Biochemist: Which surface of the target, a tetratricopeptide repeat protein from Streptomyces lunaelactis, does this nanobody cover? Numbering runs sequentially along each chain, with no antibody scheme.

Target: MCEQRLGKEDGTTVLATGNLAGSLFGLGEYRTALTLYQDMHRRRRRASGENSLVTLHAEANIAITLHKLGDYEEARAINADLLPRFERAAGKDHSGTTLTRSRLVMNLRALGRDEEADEVHGGIPRF

Starting nanobody: DVQLQASGGGSVQAGGSLRLSCVASQNISRILFMGWYRQVPGSQRERVALITSNRPNLAGSVEGRFTISRDNAKNSIYLQMNNLKPEDSAVYYCRAYSSGDYWGQGTQVTVSS

Structure prediction before any mutation:
């Protein structure tokens, strides 16, 4: 298996795992994609730290996948924590920050929490 | 791997209180979320409460009655359950979600009318 032969921390192996996870996600294989995104998150956190942008993006991928699986509150909880961490790391206008805000709104609407979603949409996070 | 030990269940009268504890074998600050779920035999597990580094969230049916909190120094989360009702009777499971999805053994809560 590619991961075993190249080692899990190898840049080629990390890229291949990310491409596979994205392809599985695009095919609707969300549980399998989730397993790969969790592995990527663990590896990025170990290599670059809890608040690096690559780690935050890995957490974002986990939250998106949980949402697709119907785990809306679990996804919301991750995104609510993630939003201020993106803002601190990259600023309010960074694509990671704005996308996380949009995804938090989507979580809240799926949960029927429209008043909270409207507050987040207006740029005032509700944590 | 994360190992979870849940405790604090028991039998109480309606209107009573219980405090559940869950101790994690690793630093819980590295965990994406922890939470409490409950299950009555023959039913699916139901989410009761979640907590991340910042914020608790409670299910609507327990809002105002239950509180979730965490203590990073003790690698623990807690569920304070007040004004208990017979419908709160269930096995309560602690969950940690990080590089994997880990569940504790469960602790029985029984509320009699």
């Amino acid at each position: 298996m590619c991961e075993q032969r190249l080692g899990k921390e190898d840049g080629t192996t990390v890229l291949a795992t990310g491409n596979l996870a994205g392809s599985l996600f695009g095919l609707g294989e969300y549980r399998t994609a989730l397993t790969l995104y969790q592995d990527m998150h663990r590896r990025r956190r170990r290599a670059s730290g809890e608040n690096s942008l690559v780690t935050l993006h890995a957490e974002a991928n986990i939250a998106i996948t949980l949402h697709k699986l119907g785990d809306y509150e679990e996804a919301r909880a991750i995104n609510a924590d993630l939003l201020p961490r993106f803002e601190r790391a990259a600023g309010k206008d960074h694509s990671g920050t704005t996308l996380t805000r949009s995804r938090l709104v989507m979580n809240l609407r799926a949960l029927g929490r429209d008043e909270e979603a409207d507050e987040v949409h207006g740029g005032i996070p509700r944590f | 791997d994360v190992q979870l030990q849940a405790s604090g269940g028991g039998s109480v009268q309606a209107g009573g209180s219980l405090r559940l504890s869950c101790v994690a074998s690793q630093n819980i600050s590295r965990i994406l979320f922890m939470g409490w779920y409950r299950q009555v035999p023959g039913s699916q597990r139901e989410r009761v409460a979640l907590i991340t580094s910042n914020r608790p969230n409670l299910a609507g049916s327990v809002e105002g009655r239950f509180t979730i909190s965490r203590d990073n120094a003790k690698n623990s989360i807690y569920l304070q359950m007040n004004n208990l009702k017979p419908e709160d009777s269930a096995v309560y499971y602690c969950r940690a979600y990080s590089s994997g999805d880990y569940w504790g053994q469960g602790t029985q809560v029984t509320v009699s009318s």

Structural biologist: It covers a helical face where the target's hydrophobic Ile62, Leu66 and Ile78 lie among Gln38, His41, Arg42, Arg45 and the acidic Glu73, Glu74 and Asp81. All structures and binding effects here are computed, not measured.

Biochemist: Is the binder's Ser29Asp/Arg30Thr/Thr52Leu tolerated without loss of affinity?

Structural biologist: Yes, predicted affinity is about unchanged, and the starting design stays. In a different pose, CDR1's Asp29 grazes target Arg42, and position 30 switches its backbone hydrogen bond from target Arg45 to Gln38. In CDR2, position 52 leaves target Ala77 for Glu59 and Ile78. These exchanges may balance out.

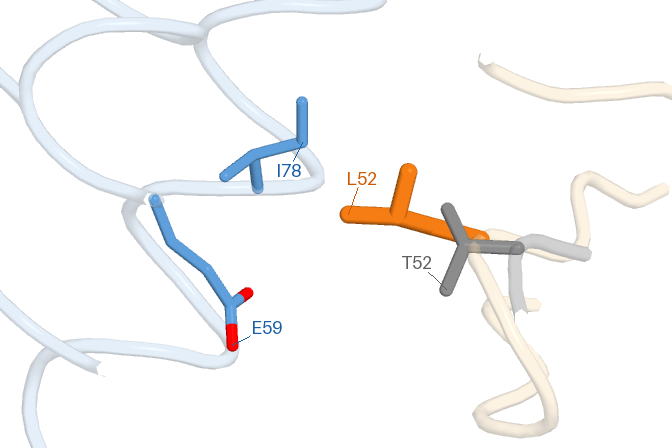
Thr52Leu (old side chain gray, new orange) with target Glu59 and Ile78 (blue), the old binder overlaid on the new pose. In every panel, a dashed line is a polar contact in that particular model; a bond that most other predictions lack is treated as absent in the text.

Biochemist: Is Ser29Arg/Ser53Leu/Asp101Gln a stronger or weaker binder than the start?

Structural biologist: Weaker, by prediction. CDR2's Ser53 has no steady partner, whereas leucine lies against target His41, Glu59, Ile62 and Ile78. Binder Arg29 skims target Arg42, and CDR3's position 101 brushes target Asp71 instead of Gln38. The pose changes, so the new packing may come at the expense of overall fit.

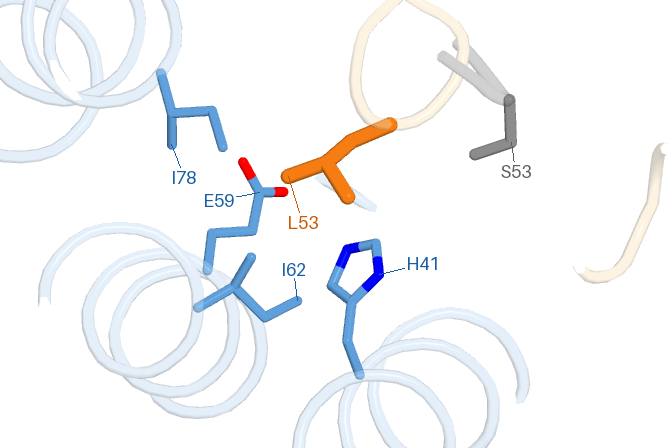
Ser53Leu with target His41, Glu59, Ile62 and Ile78, the old binder overlaid on the new pose.

Biochemist: Should I expect Ser53Lys to leave binding intact, or change it?

Structural biologist: Expect it to stay intact; the starting design remains. The lysine reaches target Asp81 but also nears target Arg85, so repulsion may cancel the added contact.

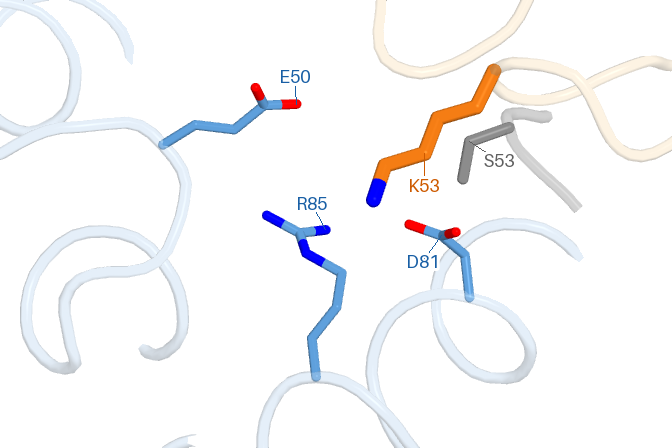
Ser53Lys with target Glu50, Asp81 and Arg85.

Biochemist: Is Tyr97Phe, in CDR3, tolerated?

Structural biologist: Yes, and predicted affinity even improves, making this the best design so far. Tyrosine rests against target Gln38 and Leu66; phenylalanine adds Leu34 and Ile62. Removing the hydroxyl probably suits this largely hydrophobic patch. Binder Leu32 and Asn54 also gain packing against target Ile78 and Asp81, respectively.

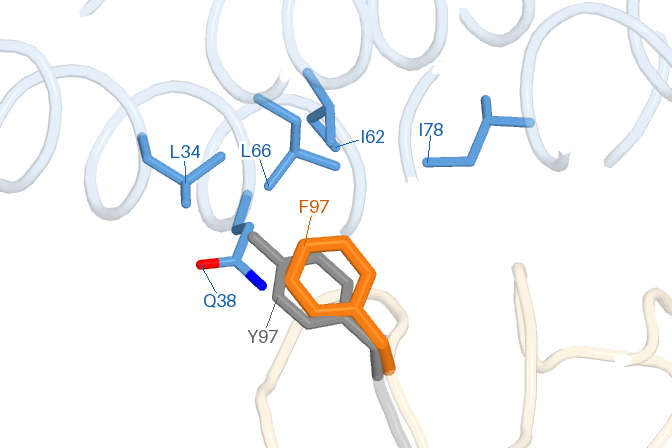
Tyr97Phe with target Leu34, Gln38, Ile62, Leu66 and Ile78.

Biochemist: Does adding Leu50His/Ala59Lys/Phe97Thr make a stronger binder or a weaker one?

Structural biologist: A far weaker one is predicted, with no reliable pose. Threonine removes the ring from that patch. In CDR2, histidine replaces a leucine lying against target Glu73 and Glu74, and lysine an alanine grazing target Glu73 and Arg76. Lost packing is plausible, but no substitution is isolated.

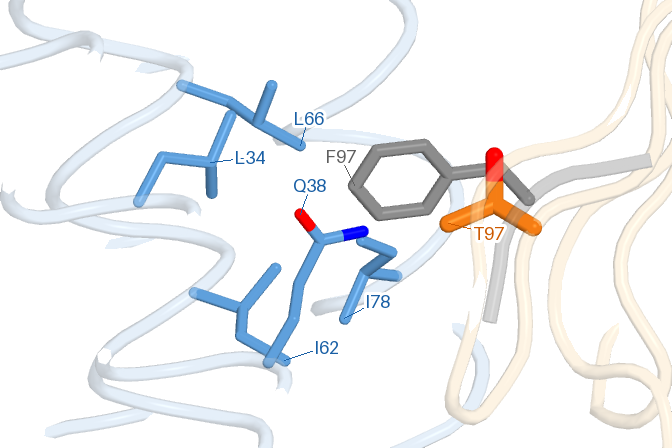
Phe97Thr overlaid on the earlier pose, with target Leu34, Gln38, Ile62, Leu66 and Ile78.

Biochemist: Would Arg30Asp/Ser53Lys/Ser98Gly change binding?

Structural biologist: For the better, by prediction, and all three carry forward. Binder Asp30 packs against target Arg45, replacing arginine's backbone hydrogen bond, while binder Ser29 gains hydrogen bonds there. Lys53 forms a salt bridge with target Glu50, though it sits near Arg45's like charge. Gly98 keeps the backbone bond to target Gln38, and binder Asn54 loses its packing on Asp81. Better charge matching may explain the combined gain.

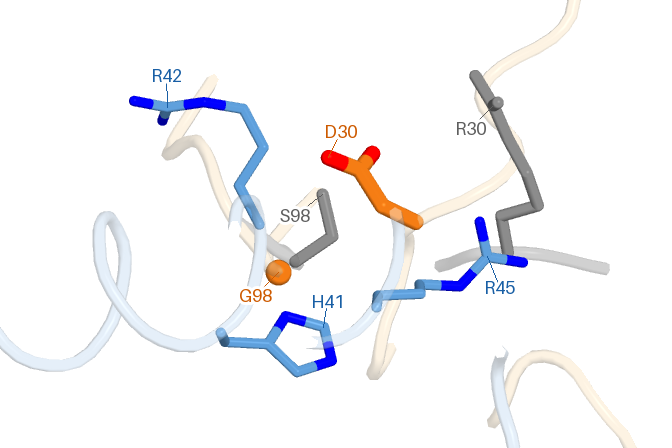
Ser98Gly and Arg30Asp with target His41, Arg42 and Arg45.

Biochemist: Is the reversal, Phe97Tyr, tolerated?

Structural biologist: No, predicted affinity drops. The ring keeps target Ile62 and Leu66 but loses Leu34 and Gln38, and binder Asp30 stops packing against target Arg45. Again, the hydroxyl seems to fit poorly.

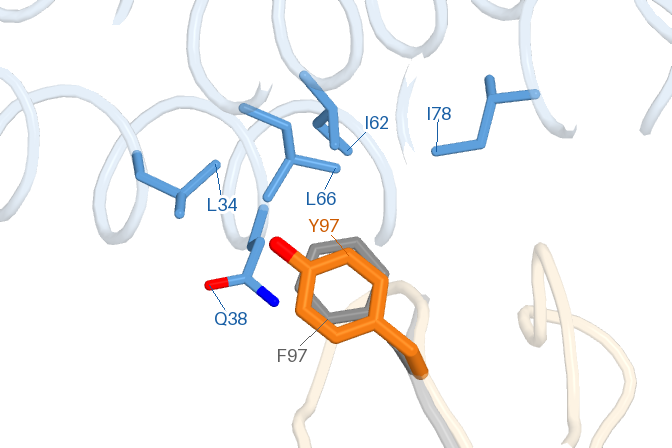
Phe97Tyr with target Leu34, Gln38, Ile62, Leu66 and Ile78.

Biochemist: Which describes Phe33Lys, stronger or weaker?

Structural biologist: Far weaker in the predictions, without a dependable pose. This CDR1 ring lies against target Glu74 and Ile78. Lysine could in principle pair with the glutamate, but a flexible, charged chain probably cannot replace the ring's broad nonpolar surface.

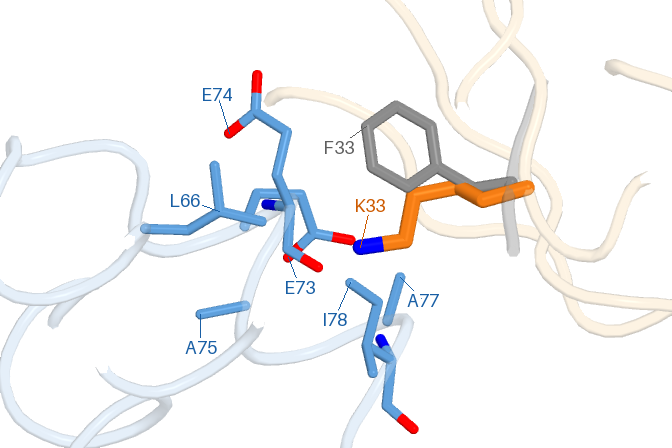
Phe33Lys overlaid on the earlier pose, with target residues including Leu66, Glu74 and Ile78.

Biochemist: Should Ser29Asn leave binding intact?

Structural biologist: Yes, as modelled, and serine stays. The backbone hydrogen bond to target Arg45 survives while the side-chain bond goes, suggesting the latter matters little. Binder Thr52 also loses its packing against target Asp81.

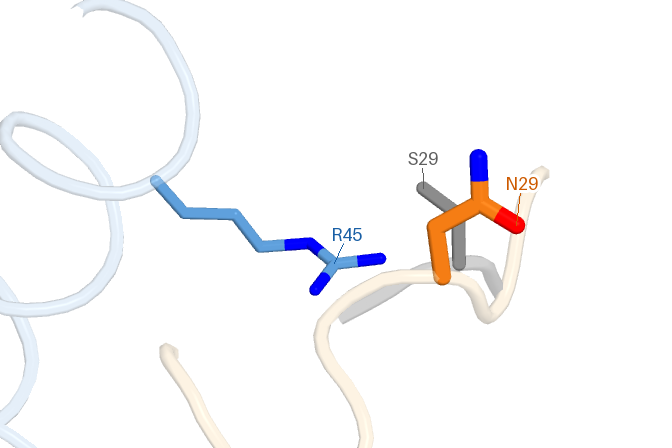
Ser29Asn with target Arg45.

Biochemist: Can the binder take Lys53Pro/Phe97Leu/Gly98Ser without losing affinity?

Structural biologist: No, predicted affinity falls sharply. Proline forfeits the salt bridge to target Glu50, and leucine only skims the patch phenylalanine fills, although Ser98 keeps the backbone bond to target Gln38. Those losses may outweigh new bonds from binder Asn54 and Arg95 to target Asp81 and Glu74.

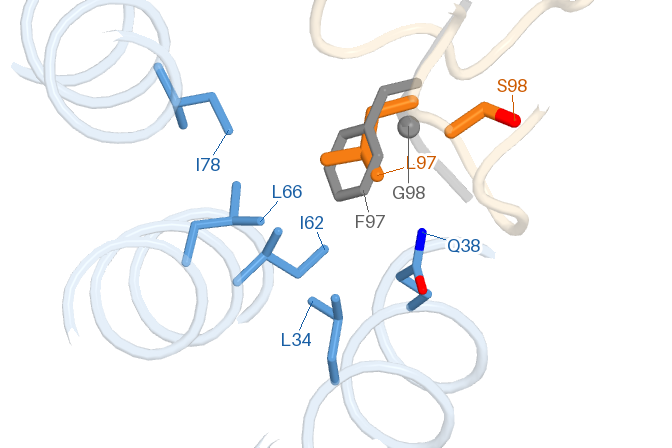
Phe97Leu and Gly98Ser with target Leu34, Gln38, Ile62, Leu66 and Ile78.

Biochemist: Is Ser29Phe/Asp101His stronger or weaker than the best design so far?

Structural biologist: Much weaker, as computed. Position 29 loses its hydrogen bonds to target Arg45, and position 101 its faint contact with target Gln38. Neither ring finds a steady partner, while binder Arg95 gains a salt bridge to target Glu74. The contacts hardly explain so large a drop.

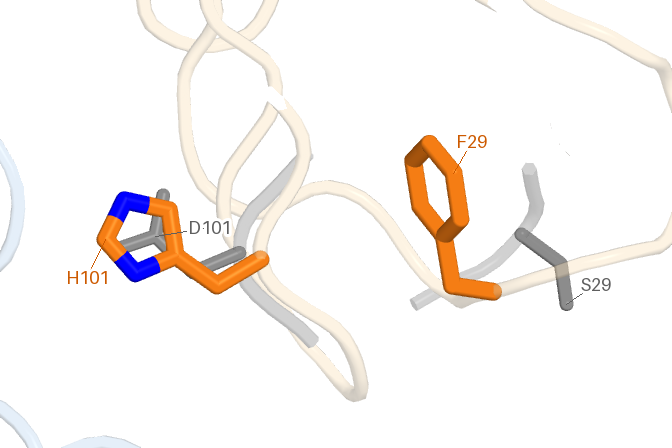
Ser29Phe and Asp101His, the old binder overlaid on the new pose, with no target residue near enough to draw.

Biochemist: Should I expect Leu50His/Phe97Ala to change binding?

Structural biologist: Expect a change for the worse. The pose shifts, position 50 moves from target Glu73 and Glu74 to Ala77, and alanine scarcely reaches the ring's patch. Binder Tyr37 loses its hydrogen bond to target Glu74. New salt bridges from binder Asp30 to target Arg45 and Arg46 apparently cannot compensate.

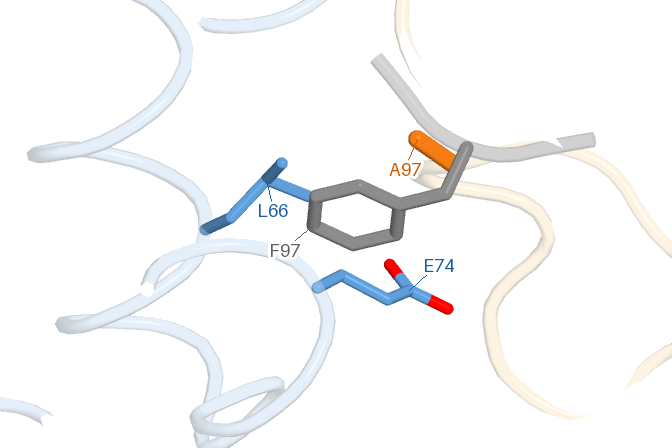
Phe97Ala with target Leu66 and Glu74, the old binder overlaid on the new pose.

Biochemist: Is Phe33Ile/Thr52Ser tolerated?

Structural biologist: No, modelled affinity declines. Isoleucine keeps target Glu74 but trades Ile78 for Ala77, and serine only brushes target Ala77 and Asp81, where threonine packs. Both side chains are smaller and probably fill the interface less well, though polar contacts also rearrange elsewhere.

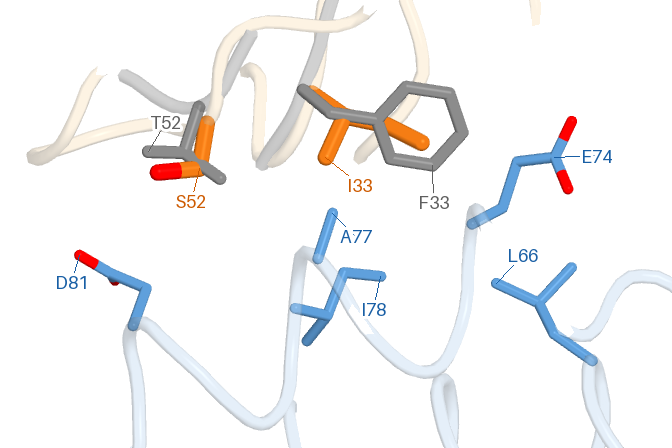
Phe33Ile and Thr52Ser with target Leu66, Glu74, Ala77, Ile78 and Asp81.

Biochemist: Does Ile31Phe/Asn57Ser give a stronger or weaker binder?

Structural biologist: A far stronger one, by prediction, and both substitutions are kept. In CDR2, Asn57 grazes target Arg76, Ala77 and Ala80, whereas the shorter serine hydrogen-bonds to target Glu73. Neither residue at 31 steadily touches the target, so any effect there is probably indirect. Binder Phe97 adds target Ile78, and binder Asp30 forms a salt bridge with target Arg45 as Ser29 lets go of it. This trial cannot apportion the credit.

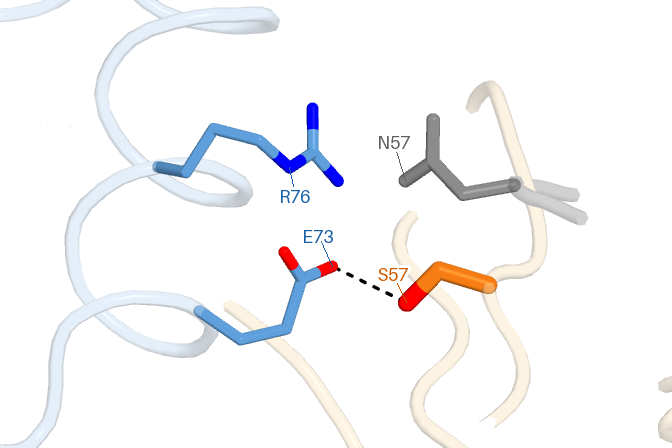
Asn57Ser with target Glu73 and Arg76, the old binder overlaid on the new pose.

Biochemist: Would Phe97His/Gly98Thr leave that binding intact?

Structural biologist: No, predicted binding becomes far worse. Histidine keeps target Leu34 and Leu66 and hydrogen-bonds to Gln38, but loses Ile62 and Ile78. Threonine gives up the backbone bond to target Gln38. A more polar ring and a branched residue replacing glycine could both hurt.

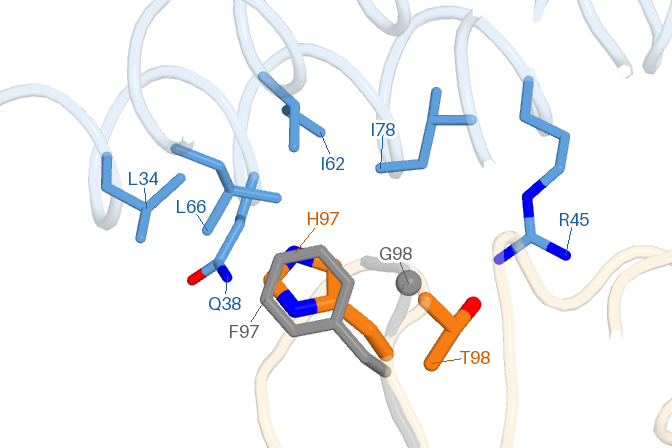
Phe97His and Gly98Thr with target Leu34, Gln38, Arg45, Ile62, Leu66 and Ile78.

Biochemist: Is Leu32Glu/Leu50Asn/Arg95Glu tolerated?

Structural biologist: No, the predicted loss is large, and no trustworthy pose emerges. CDR1's Leu32 sits against target His41, Glu59, Ile62 and Ile78, where glutamate would probably bury a charge beside another acid. Binder Leu50 packs against target Glu73 and Glu74, and Arg95 lightly touches the latter, so lost packing and repulsion may contribute there too.

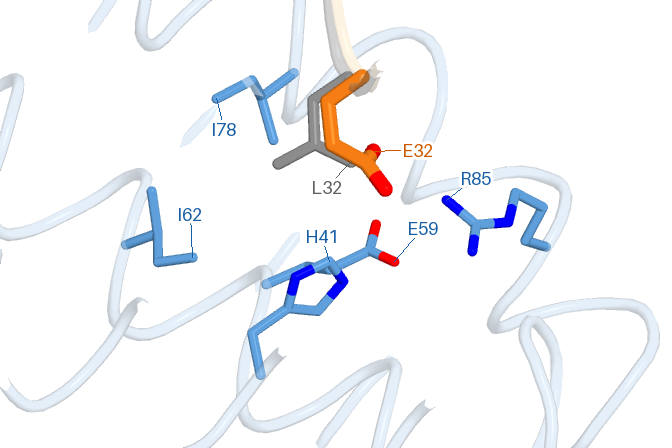
Leu32Glu overlaid on the earlier pose, with target His41, Glu59, Ile62, Ile78 and Arg85.

Biochemist: Which design is best overall?

Structural biologist: The one carrying Arg30Asp/Ile31Phe/Ser53Lys/Asn57Ser/Tyr97Phe/Ser98Gly, predicted to bind far better than the start.

Final nanobody: DVQLQASGGGSVQAGGSLRLSCVASQNISDFLFMGWYRQVPGSQRERVALITKNRPSLAGSVEGRFTISRDNAKNSIYLQMNNLKPEDSAVYYCRAFGSGDYWGQGTQVTVSS

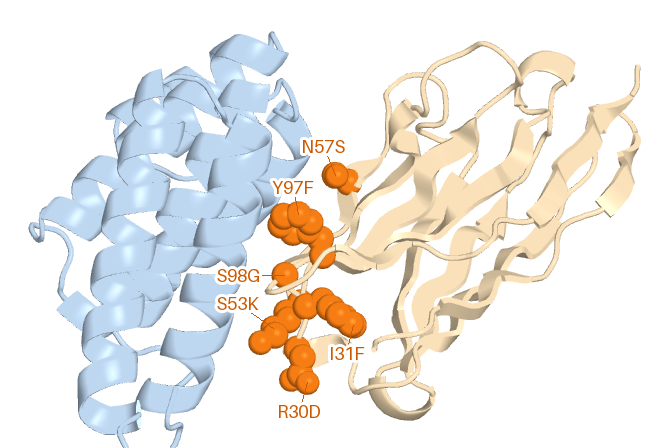
The final complex, target pale blue and binder pale orange, with side chains that differ from the start as orange spheres.

Biochemist: What does this target want from a binder?

Structural biologist: The predictions favor a nonpolar core: binder Phe97 against target Leu34, Ile62, Leu66 and Ile78, binder Phe33 against target Glu74 and Ile78, and leucines at binder positions 32 and 50. Single substitutions support the phenylalanines; the leucines rest on combined changes.

Around that core they favor matched polar partners: binder Asp30 with target Arg45, Lys53 with target Glu50, Ser57 with target Glu73, and Gly98's backbone with target Gln38. These come from grouped substitutions, so their separate worth is uncertain.

They disfavor smaller or more polar side chains at binder positions 33 and 97, and probably acids facing the target's acidic residues. Extra salt bridges do not appear to make up for lost core packing.